# An antibody Fv against a Lingula unguis IAP repeat protein

The starting design is an antibody Fv set against baculoviral IAP repeat-containing protein 7-B-like from Lingula unguis, of which the target sequence may represent one domain.

Target: MRVEDFAVDALFAGPAYPQFTDICNRRATFGTWPLFLPELPDKLQAAGFFYTGFCDYVTCFYCGGQLRNWEDEGGSLTNVAWLEHARWVPRCPFLIAEKGQQFIDMVQSIYPPK

Starting design: VH: QVQLVQSGAEVKKPGASVKVSCKASGYTFTHYDISWVRQAPGQGLEWMGVIFSGGGTNYAQKLQGRVTMTTDTSTSTAYMELRSLRSDDTAVYYCARDNDIPLDVWGQGTTVTVSS VL: DIQMTQSPSSLSASVGDRVTITCRASEDVDKLLSWYQQKPGKAPKLLIYAIDRLQTGVPSRFSGSGSGTDFTLTISSLQPEDFATYYCQQNFNLPTFGQGTKLEIK

Predicted structure:
Amino acid sequence: MRVEDFAVDALFAGPAYPQFTDICNRRATFGTWPLFLPELPDKLQAAGFFYTGFCDYVTCFYCGGQLRNWEDEGGSLTNVAWLEHARWVPRCPFLIAEKGQQFIDMVQSIYPPK
Amino acid sequence: QVQLVQSGAEVKKPGASVKVSCKASGYTFTHYDISWVRQAPGQGLEWMGVIFSGGGTNYAQKLQGRVTMTTDTSTSTAYMELRSLRSDDTAVYYCARDNDIPLDVWGQGTTVTVSS
Amino acid sequence: DIQMTQSPSSLSASVGDRVTITCRASEDVDKLLSWYQQKPGKAPKLLIYAIDRLQTGVPSRFSGSGSGTDFTLTISSLQPEDFATYYCQQNFNLPTFGQGTKLEIK
């Protein structure tokens, strides 16, 4: 089973969680991260996510998108956090600014919506 | 045009270090990662590691402790340093642009020869 | 680590032939499978990514197919400039390359 998206709640008028714009504030939320995938928290915070404290749910500070079921990703995936961000919330302004539209278009082509 | 231009060939003795540069042009440098791949004479391609645009790294386990990858975003240049060289480190070293899917643009390669 | 095994290790073919090279992964690599061409003394060149997506500037005689663990590169009508070594590569987990397939003309 792959990473699953929870519904994105709002149009992007600015960051949904402005207090987590600073990556250090995002990093701080992973102290209780439950999965033993030692590289994943660093990748999640870099991709805009903070830990909600519930199960393995993470939320992007900008778009508010929530992703879960990270343990089902095989091994130590080198690109999983940005790839799943682009797959599920391709219009996130933070994602566009950090990775560019070409990366997002490539991911969307590979994993088209159903 | 997207381009990666690498530094010139190196001849080293065992125990020395080598630092190869890879200068990028024609794209937004911080949107992509840089992977390093080497190829020993007559052999296949071996992935060495990646430096992410945010500054993190992930190295192949056999090279952990001997390799350091860095970038200078002000010059759009990536660097790979391999220390404690051995004769089996003789290879052509490539940098490649990495967007987490393919390695879509490659440098011309840098020949590193390690001999006593 | 995911092992990538190419078959055959080498082959000879004539100009105009249809050529097929296979690549087998030791575990499911999803769609993160690429093909590269390398000519002697040159850097590898991306041909195909995501199993079947042709890179810009690559001739349409190249195509890719497959799924899961079994993948195929096809050259529909071999040209003299296609003499090279071909590599598959997975980027699902800790990128690994196949051992290569050397294609000789004639």

Binder residues are marked HC (heavy chain) or LC (light chain), and unmarked residues belong to the target. Numbering is sequential along each chain. All structures and binding changes here come from computation, not experiment.

The Fv sits mainly on the target's C-terminal helical region. HC His31 hydrogen-bonds to the Ala97 backbone and rests against Lys99 and Gly100, while HC Tyr32 hydrogen-bonds to Gln102. HC Ile101, LC Tyr49 and LC Ala50 cover the hydrophobic pair Met106 and Ile110. LC Arg53, LC Lys31 and LC Asp30 hydrogen-bond to Ser109, the Ile110 backbone and Tyr111, respectively. HC Asp100 contacts Asn79 and forms a salt bridge with Lys99, and LC Phe92 and LC Asn93 meet the loop containing Ser76 and Leu77.

Each mutant is made from and compared with the template, the best design so far, which is initially the starting design.

## CDR-H3 and the loops around it

With HC N99H and LC F92G, the modelled interface deteriorates. In CDR-H3, HC Asn99 only grazes Phe103 and Met106, whereas histidine lies against both and Gln102. In CDR-L3, glycine exchanges the ring's packing on Leu77 for backbone hydrogen bonds with Leu77 and Thr78. Losing the ring may outweigh these gains, but either replacement could be responsible.

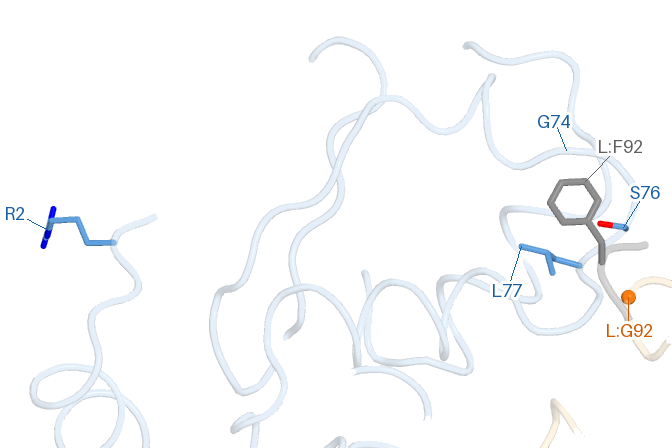
LC F92G is shown with Gly74, Ser76 and Leu77, with the old side chain gray, the new residue orange and target residues blue in all close-ups. Throughout, dashed lines are the polar contacts of just the one model drawn; the description keeps to bonds found in a majority of the models.

The mutant carrying HC F52R and HC D100I is predicted to bind worse. In CDR-H2, arginine trades a faint contact with Lys43 for a hydrogen bond to the Leu77 backbone. Isoleucine gives up Asn79 and the Lys99 salt bridge, settling instead on Phe103, Met106 and Tyr111. The pose shifts and HC Ile101 leaves Ile110, so the new hydrophobic contacts seem to come at the expense of existing ones.

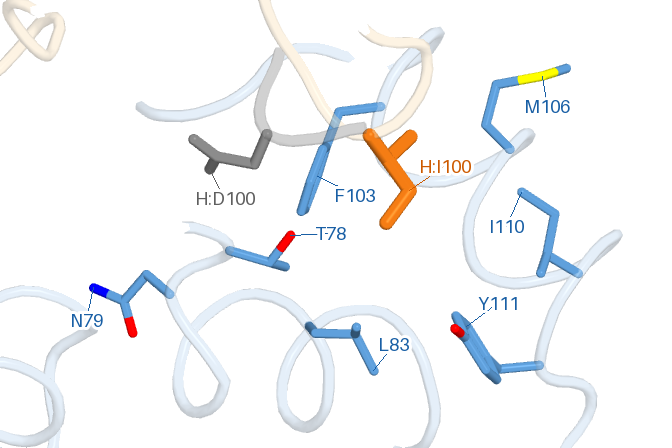
HC D100I is shown with Asn79, Phe103, Met106 and Tyr111.

Combining HC Y32W with HC N99F worsens predicted binding. Tryptophan in CDR-H1 still touches Gln102 but lacks the tyrosine's hydrogen bond, while phenylalanine fills out the asparagine's sparse contact, reaching Gln102, Phe103 and Met106. The extra aromatic surface may not repay the loss of a polar partner for Gln102.

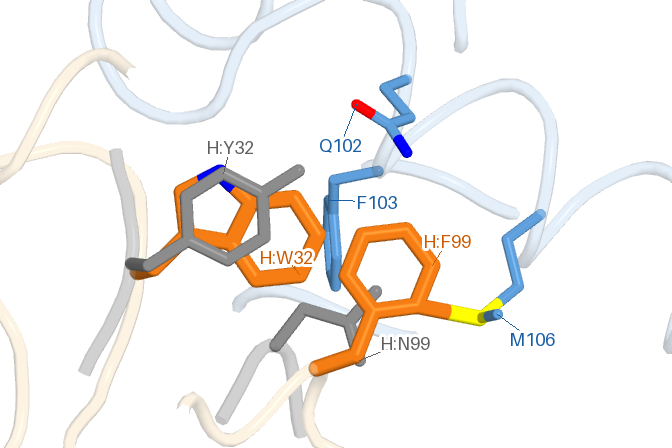
HC N99F and HC Y32W appear beside Gln102, Phe103 and Met106.

## The light-chain contacts and their heavy-chain neighbors

After HC R97G and LC K31V, the modelled interface deteriorates sharply. In the template, HC Arg97 hardly reaches Gln102, while LC Lys31 lies on Ile110 and bonds to its backbone. The mutant cannot be placed reliably, so its contacts are unknown. Valine's side chain cannot donate that hydrogen bond, and glycine may loosen the base of CDR-H3.

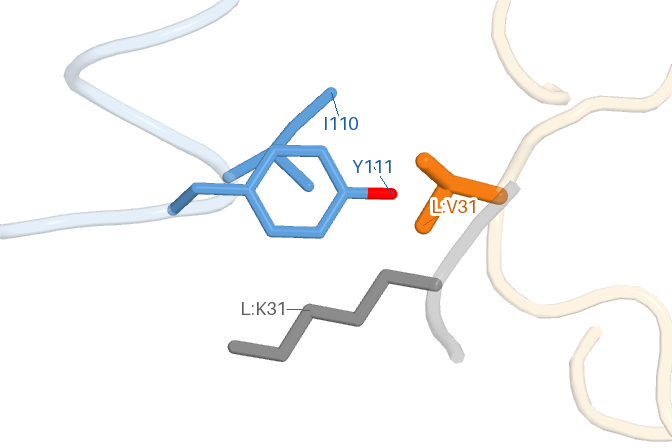
LC K31V is drawn with Ile110 and Tyr111.

LC Y49G together with LC N93L is predicted to bind far worse, and no dependable pose emerges. Glycine removes the framework ring that covers Met106, and leucine removes the amide of a residue that hydrogen-bonds to the Ser76 backbone. The pair plausibly weakens two separate parts of the interface.

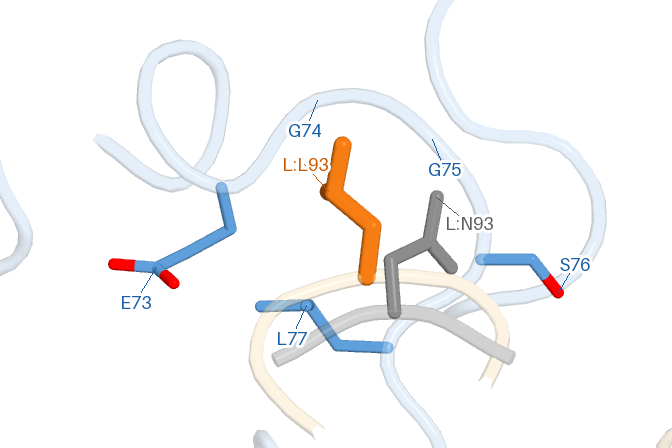
LC N93L is shown with the target segment from Glu73 to Leu77.

For HC D100R with LC R53F, predicted binding is much worse and the placement is uncertain. Arginine puts a positive charge where aspartate pairs with Lys99, which could cause repulsion. In CDR-L2, phenylalanine has no side-chain donor to reproduce the hydrogen bonds from LC Arg53 to Ser109.

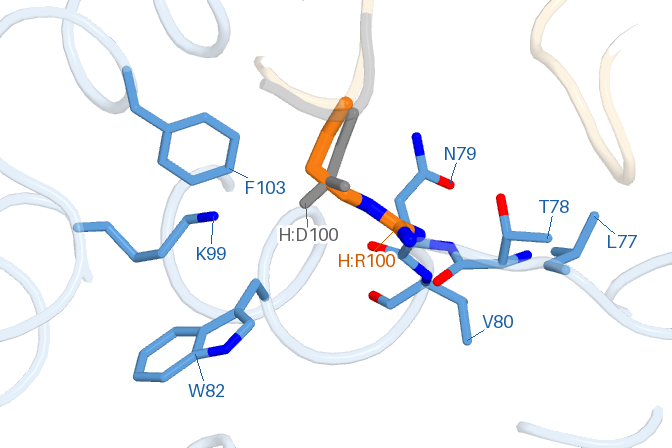
HC D100R, laid onto the template's pose, is shown with Asn79, Trp82 and Lys99.

Introducing HC F52R and LC D30R makes the modelled interface deteriorate severely, leaving no trustworthy arrangement. HC Phe52 lies near Lys43 in the template, and LC Asp30 in CDR-L1 both touches and hydrogen-bonds to Tyr111. Two long, positive side chains may suit neither the nearby lysine nor the tyrosine contact.

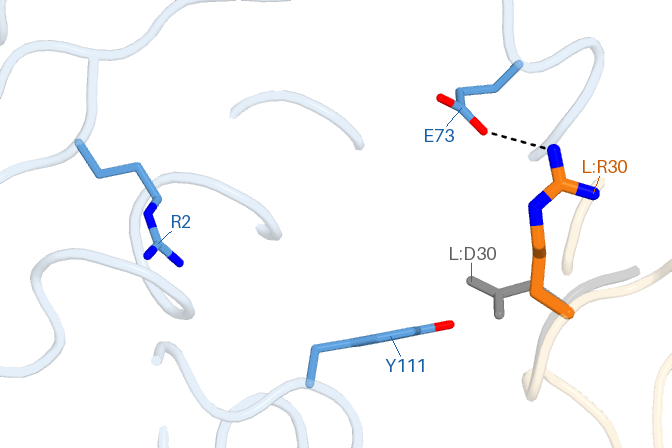
LC D30R appears with Arg2, Glu73 and Tyr111.

The HC D100N and LC L32F mutant is predicted to bind far worse. Asparagine keeps aspartate's shape but lacks the charge for the Lys99 salt bridge. Phenylalanine enlarges a CDR-L1 residue that only brushes Leu83 and Tyr111. Lost charge and crowding are both possible causes, but there is no reliable structure in which to check them.

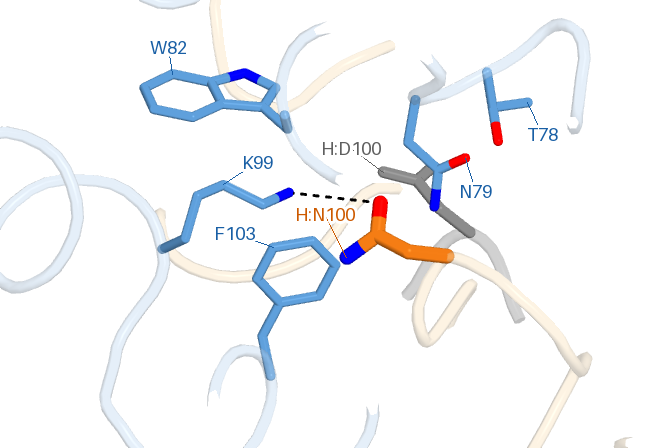
HC D100N is drawn with Asn79, Trp82, Lys99 and Phe103.

With LC Y49N and LC N93V, the modelled interface deteriorates greatly, and the pose is unresolved. Asparagine is probably too small and polar to cover Met106 as tyrosine does, and valine offers no polar side chain to Ser76. These positions again change together, so their contributions remain inseparable.

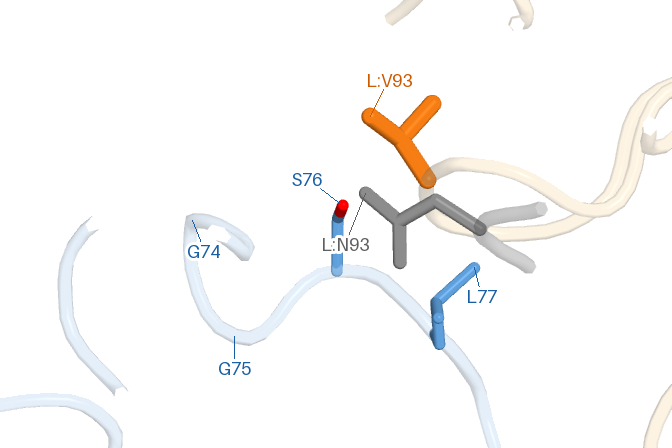
LC N93V is shown with Gly74, Gly75, Ser76 and Leu77.

Pairing HC N99W with LC R53Y gives much worse predicted binding, without a credible docking arrangement. Tryptophan may be too large for the space beside Phe103 and Met106, where asparagine makes only light contact. A rigid tyrosine may also fail to bond to Ser109 as the flexible arginine does.

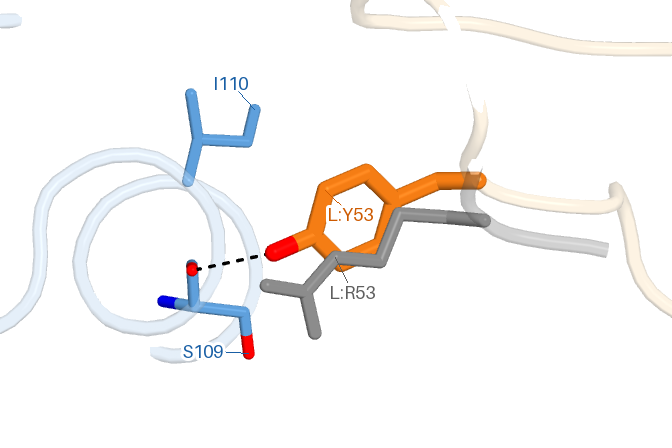
LC R53Y appears with Ser109 and Ile110.

When CDR-L3 receives LC F92V and LC N93L, the modelled interface deteriorates. Valine only skims Ser76 and Leu77, whereas phenylalanine rests on Leu77. Leucine loses the Ser76 hydrogen bond and holds no consistent contact, and LC Asp30 stops packing against Tyr111. A looser grip on the target loop is a likely explanation. The starting design remains the template.

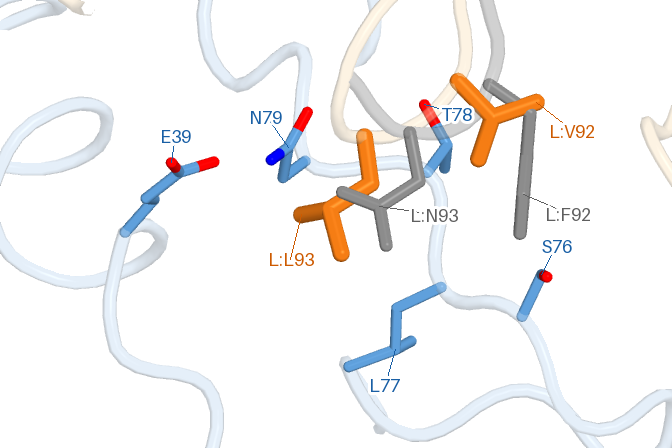
LC N93L and LC F92V are shown with Ser76, Leu77 and Thr78, with the old binder laid onto the new pose.

## The heavy-chain loops near Lys43 and Asn79

With HC F52Y and LC R53K, the modelled interface improves. Tyrosine packs against Lys43, which phenylalanine scarcely reaches, and HC Asn99 gains contact with Phe103. LC Lys53 keeps the positive charge but loses the Ser109 hydrogen bonds, only brushing Ser109 and Ile110. The contacts suggest that a ring with a polar tip suits Lys43, although the pair does not isolate this effect. Both replacements enter the template.

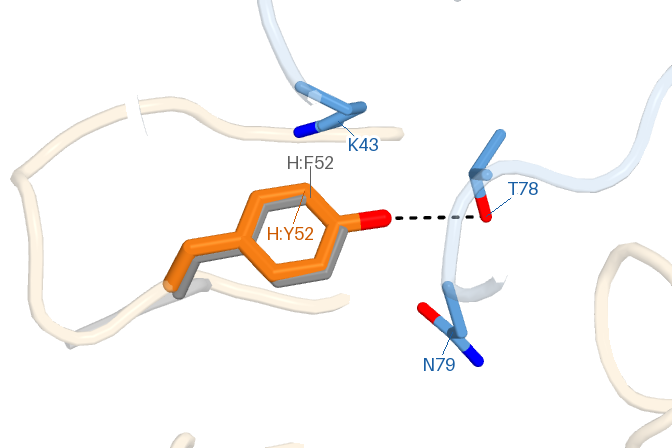
HC F52Y is drawn with Lys43, Thr78 and Asn79.

The reversion HC Y52F, combined with LC N93P, is predicted to bind far worse. Phenylalanine here keeps the Lys43 contact and adds Thr78, so lost packing at this position does not explain the result. Proline forfeits the hydrogen bond and packing with Ser76 and only grazes the loop from Gly74 to Thr78. It may also distort the CDR-L3 backbone.

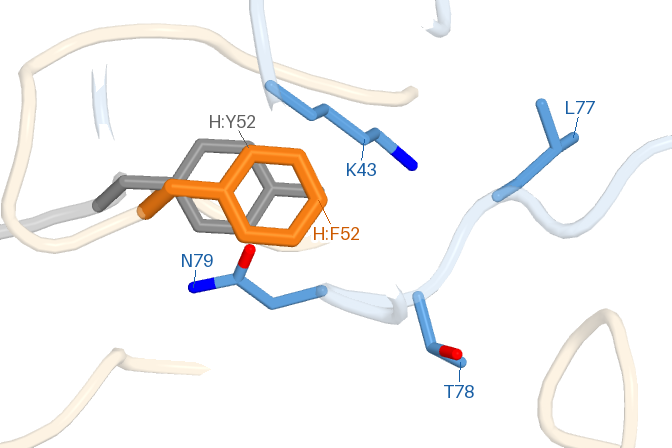
HC Y52F appears with Lys43, Leu77, Thr78 and Asn79.

HC D100Y with LC L94R makes predicted binding worse. In this template, HC Asp100 simply rests against Asn79. Tyrosine retains that contact and adds Phe103, which HC Asn99 in turn loses. Arginine in CDR-L3 lies on Leu77, replacing a marginal contact with Thr78. The ring may merely displace a neighbor's packing, and a charged side chain may be a poor match for Leu77.

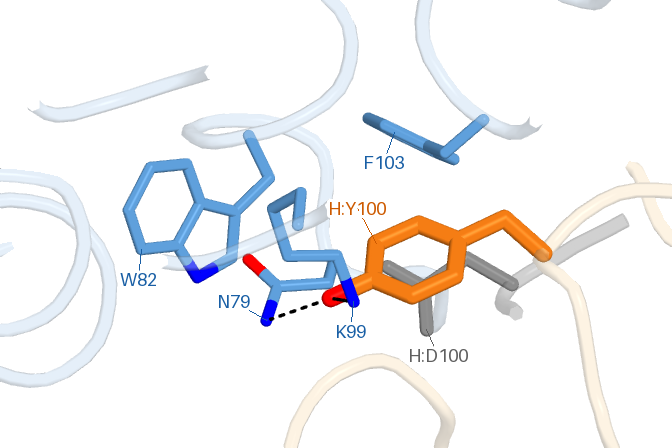
HC D100Y is shown with Asn79, Trp82, Lys99 and Phe103.

The mutant carrying HC N58D and HC D100E is predicted to bind better. In CDR-H2, an asparagine that hardly reaches Glu39 and Thr78 becomes an aspartate salt-bridged to Lys43. HC Glu100, one methylene longer than its predecessor, touches Trp82 as well as Asn79. LC Asn91 also gains a backbone hydrogen bond to Asn79, and LC Leu94 settles against Thr78. Charge pairing and longer reach may both contribute, and both replacements join the template.

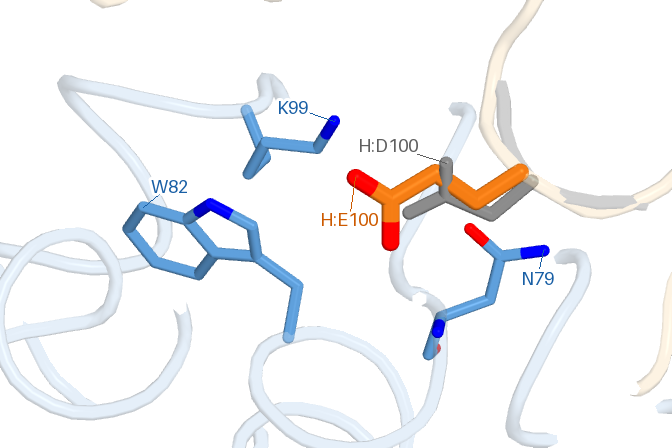
HC D100E is drawn with Asn79, Trp82 and Lys99.

After HC H31D and HC Y52Q, the modelled interface deteriorates sharply. Histidine bonds to the Ala97 backbone and covers Glu98, Lys99 and Gly100, whereas aspartate keeps only a faint contact with Lys99. A carboxylate cannot donate a hydrogen bond to a backbone carbonyl and may be repelled by Glu98. Glutamine largely gives up the ring's packing on Lys43, and HC Asp58 comes close to the similarly charged Glu39.

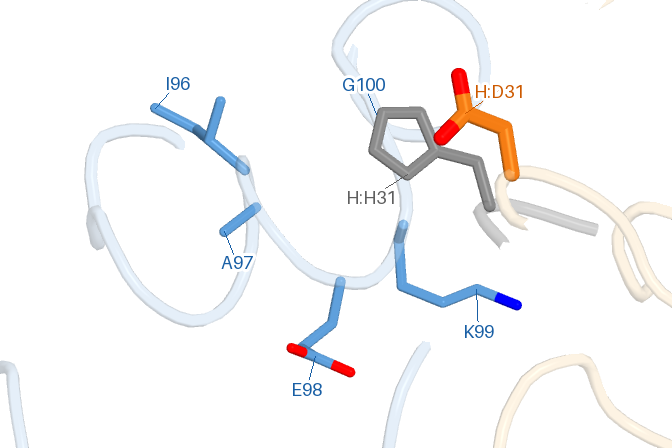
HC H31D appears with the target segment from Ile96 to Gly100.

HC Y52F together with HC I101T is predicted to bind much worse. Phenylalanine contacts Thr78 instead of Lys43, and threonine keeps Met106 but loses Ile110. The pose shifts, separating LC Lys53 from Ile110 and undoing the LC Asn91 hydrogen bond and LC Leu94 packing. The smaller, more polar threonine probably fits the hydrophobic patch poorly, though the missing tyrosine hydroxyl may also matter.

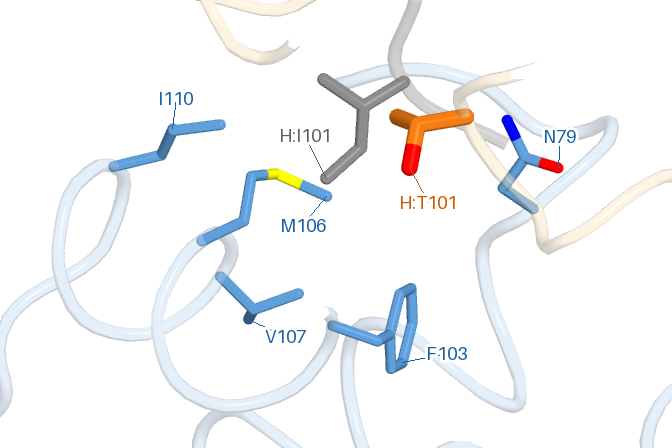
HC I101T is shown with Phe103, Met106, Val107 and Ile110.

## The interface as a whole

The best design carries HC F52Y, HC N58D, HC D100E and LC R53K. It is predicted to bind far better than the starting design, and its interface is modelled with confidence.

Final design: VH: QVQLVQSGAEVKKPGASVKVSCKASGYTFTHYDISWVRQAPGQGLEWMGVIYSGGGTDYAQKLQGRVTMTTDTSTSTAYMELRSLRSDDTAVYYCARDNEIPLDVWGQGTTVTVSS VL: DIQMTQSPSSLSASVGDRVTITCRASEDVDKLLSWYQQKPGKAPKLLIYAIDKLQTGVPSRFSGSGSGTDFTLTISSLQPEDFATYYCQQNFNLPTFGQGTKLEIK

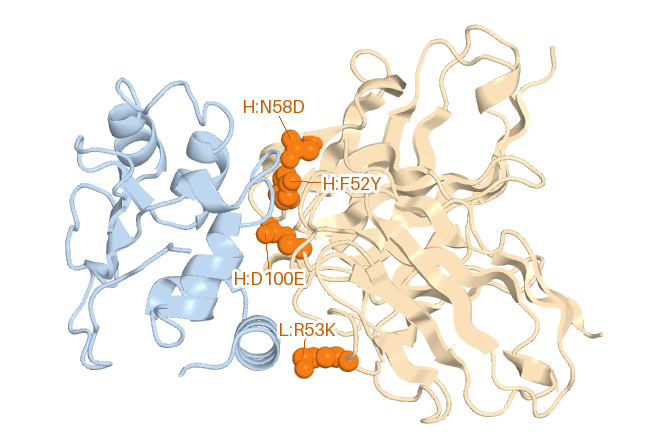
The whole final complex is shown with the target pale blue, the binder pale orange and the side chains that differ from the start as orange spheres.

Because every mutant carries two replacements, preferences at single positions are inferences. The predictions favor hydrophobic cover for Met106 and Ile110, supplied by HC Ile101, LC Tyr49 and LC Ala50, with the flexible LC Lys53 alongside. Around this patch they favor hydrogen-bonding partners: HC His31 for the Ala97 backbone, HC Tyr32 for Gln102, LC Lys31 for the Ile110 backbone and LC Asp30 for Tyr111. Lys43 is best served by a ring and a negative charge, from HC Tyr52 and HC Asp58, and Asn79 and Trp82 by the long, acidic HC Glu100. LC Phe92 and LC Asn93 also appear worth keeping beside the target loop, although the latter is not among the final contacts.

The predictions disfavor mutants with a non-acidic residue at HC 100, a ring at HC 99 or LC 53, arginine or glutamine at HC 52, or a smaller side chain at LC 49 or HC 101. Added bulk often makes new contacts without improving the modelled interface. The favored changes are modest ones that adjust reach, polarity or charge while leaving the hydrophobic patch covered.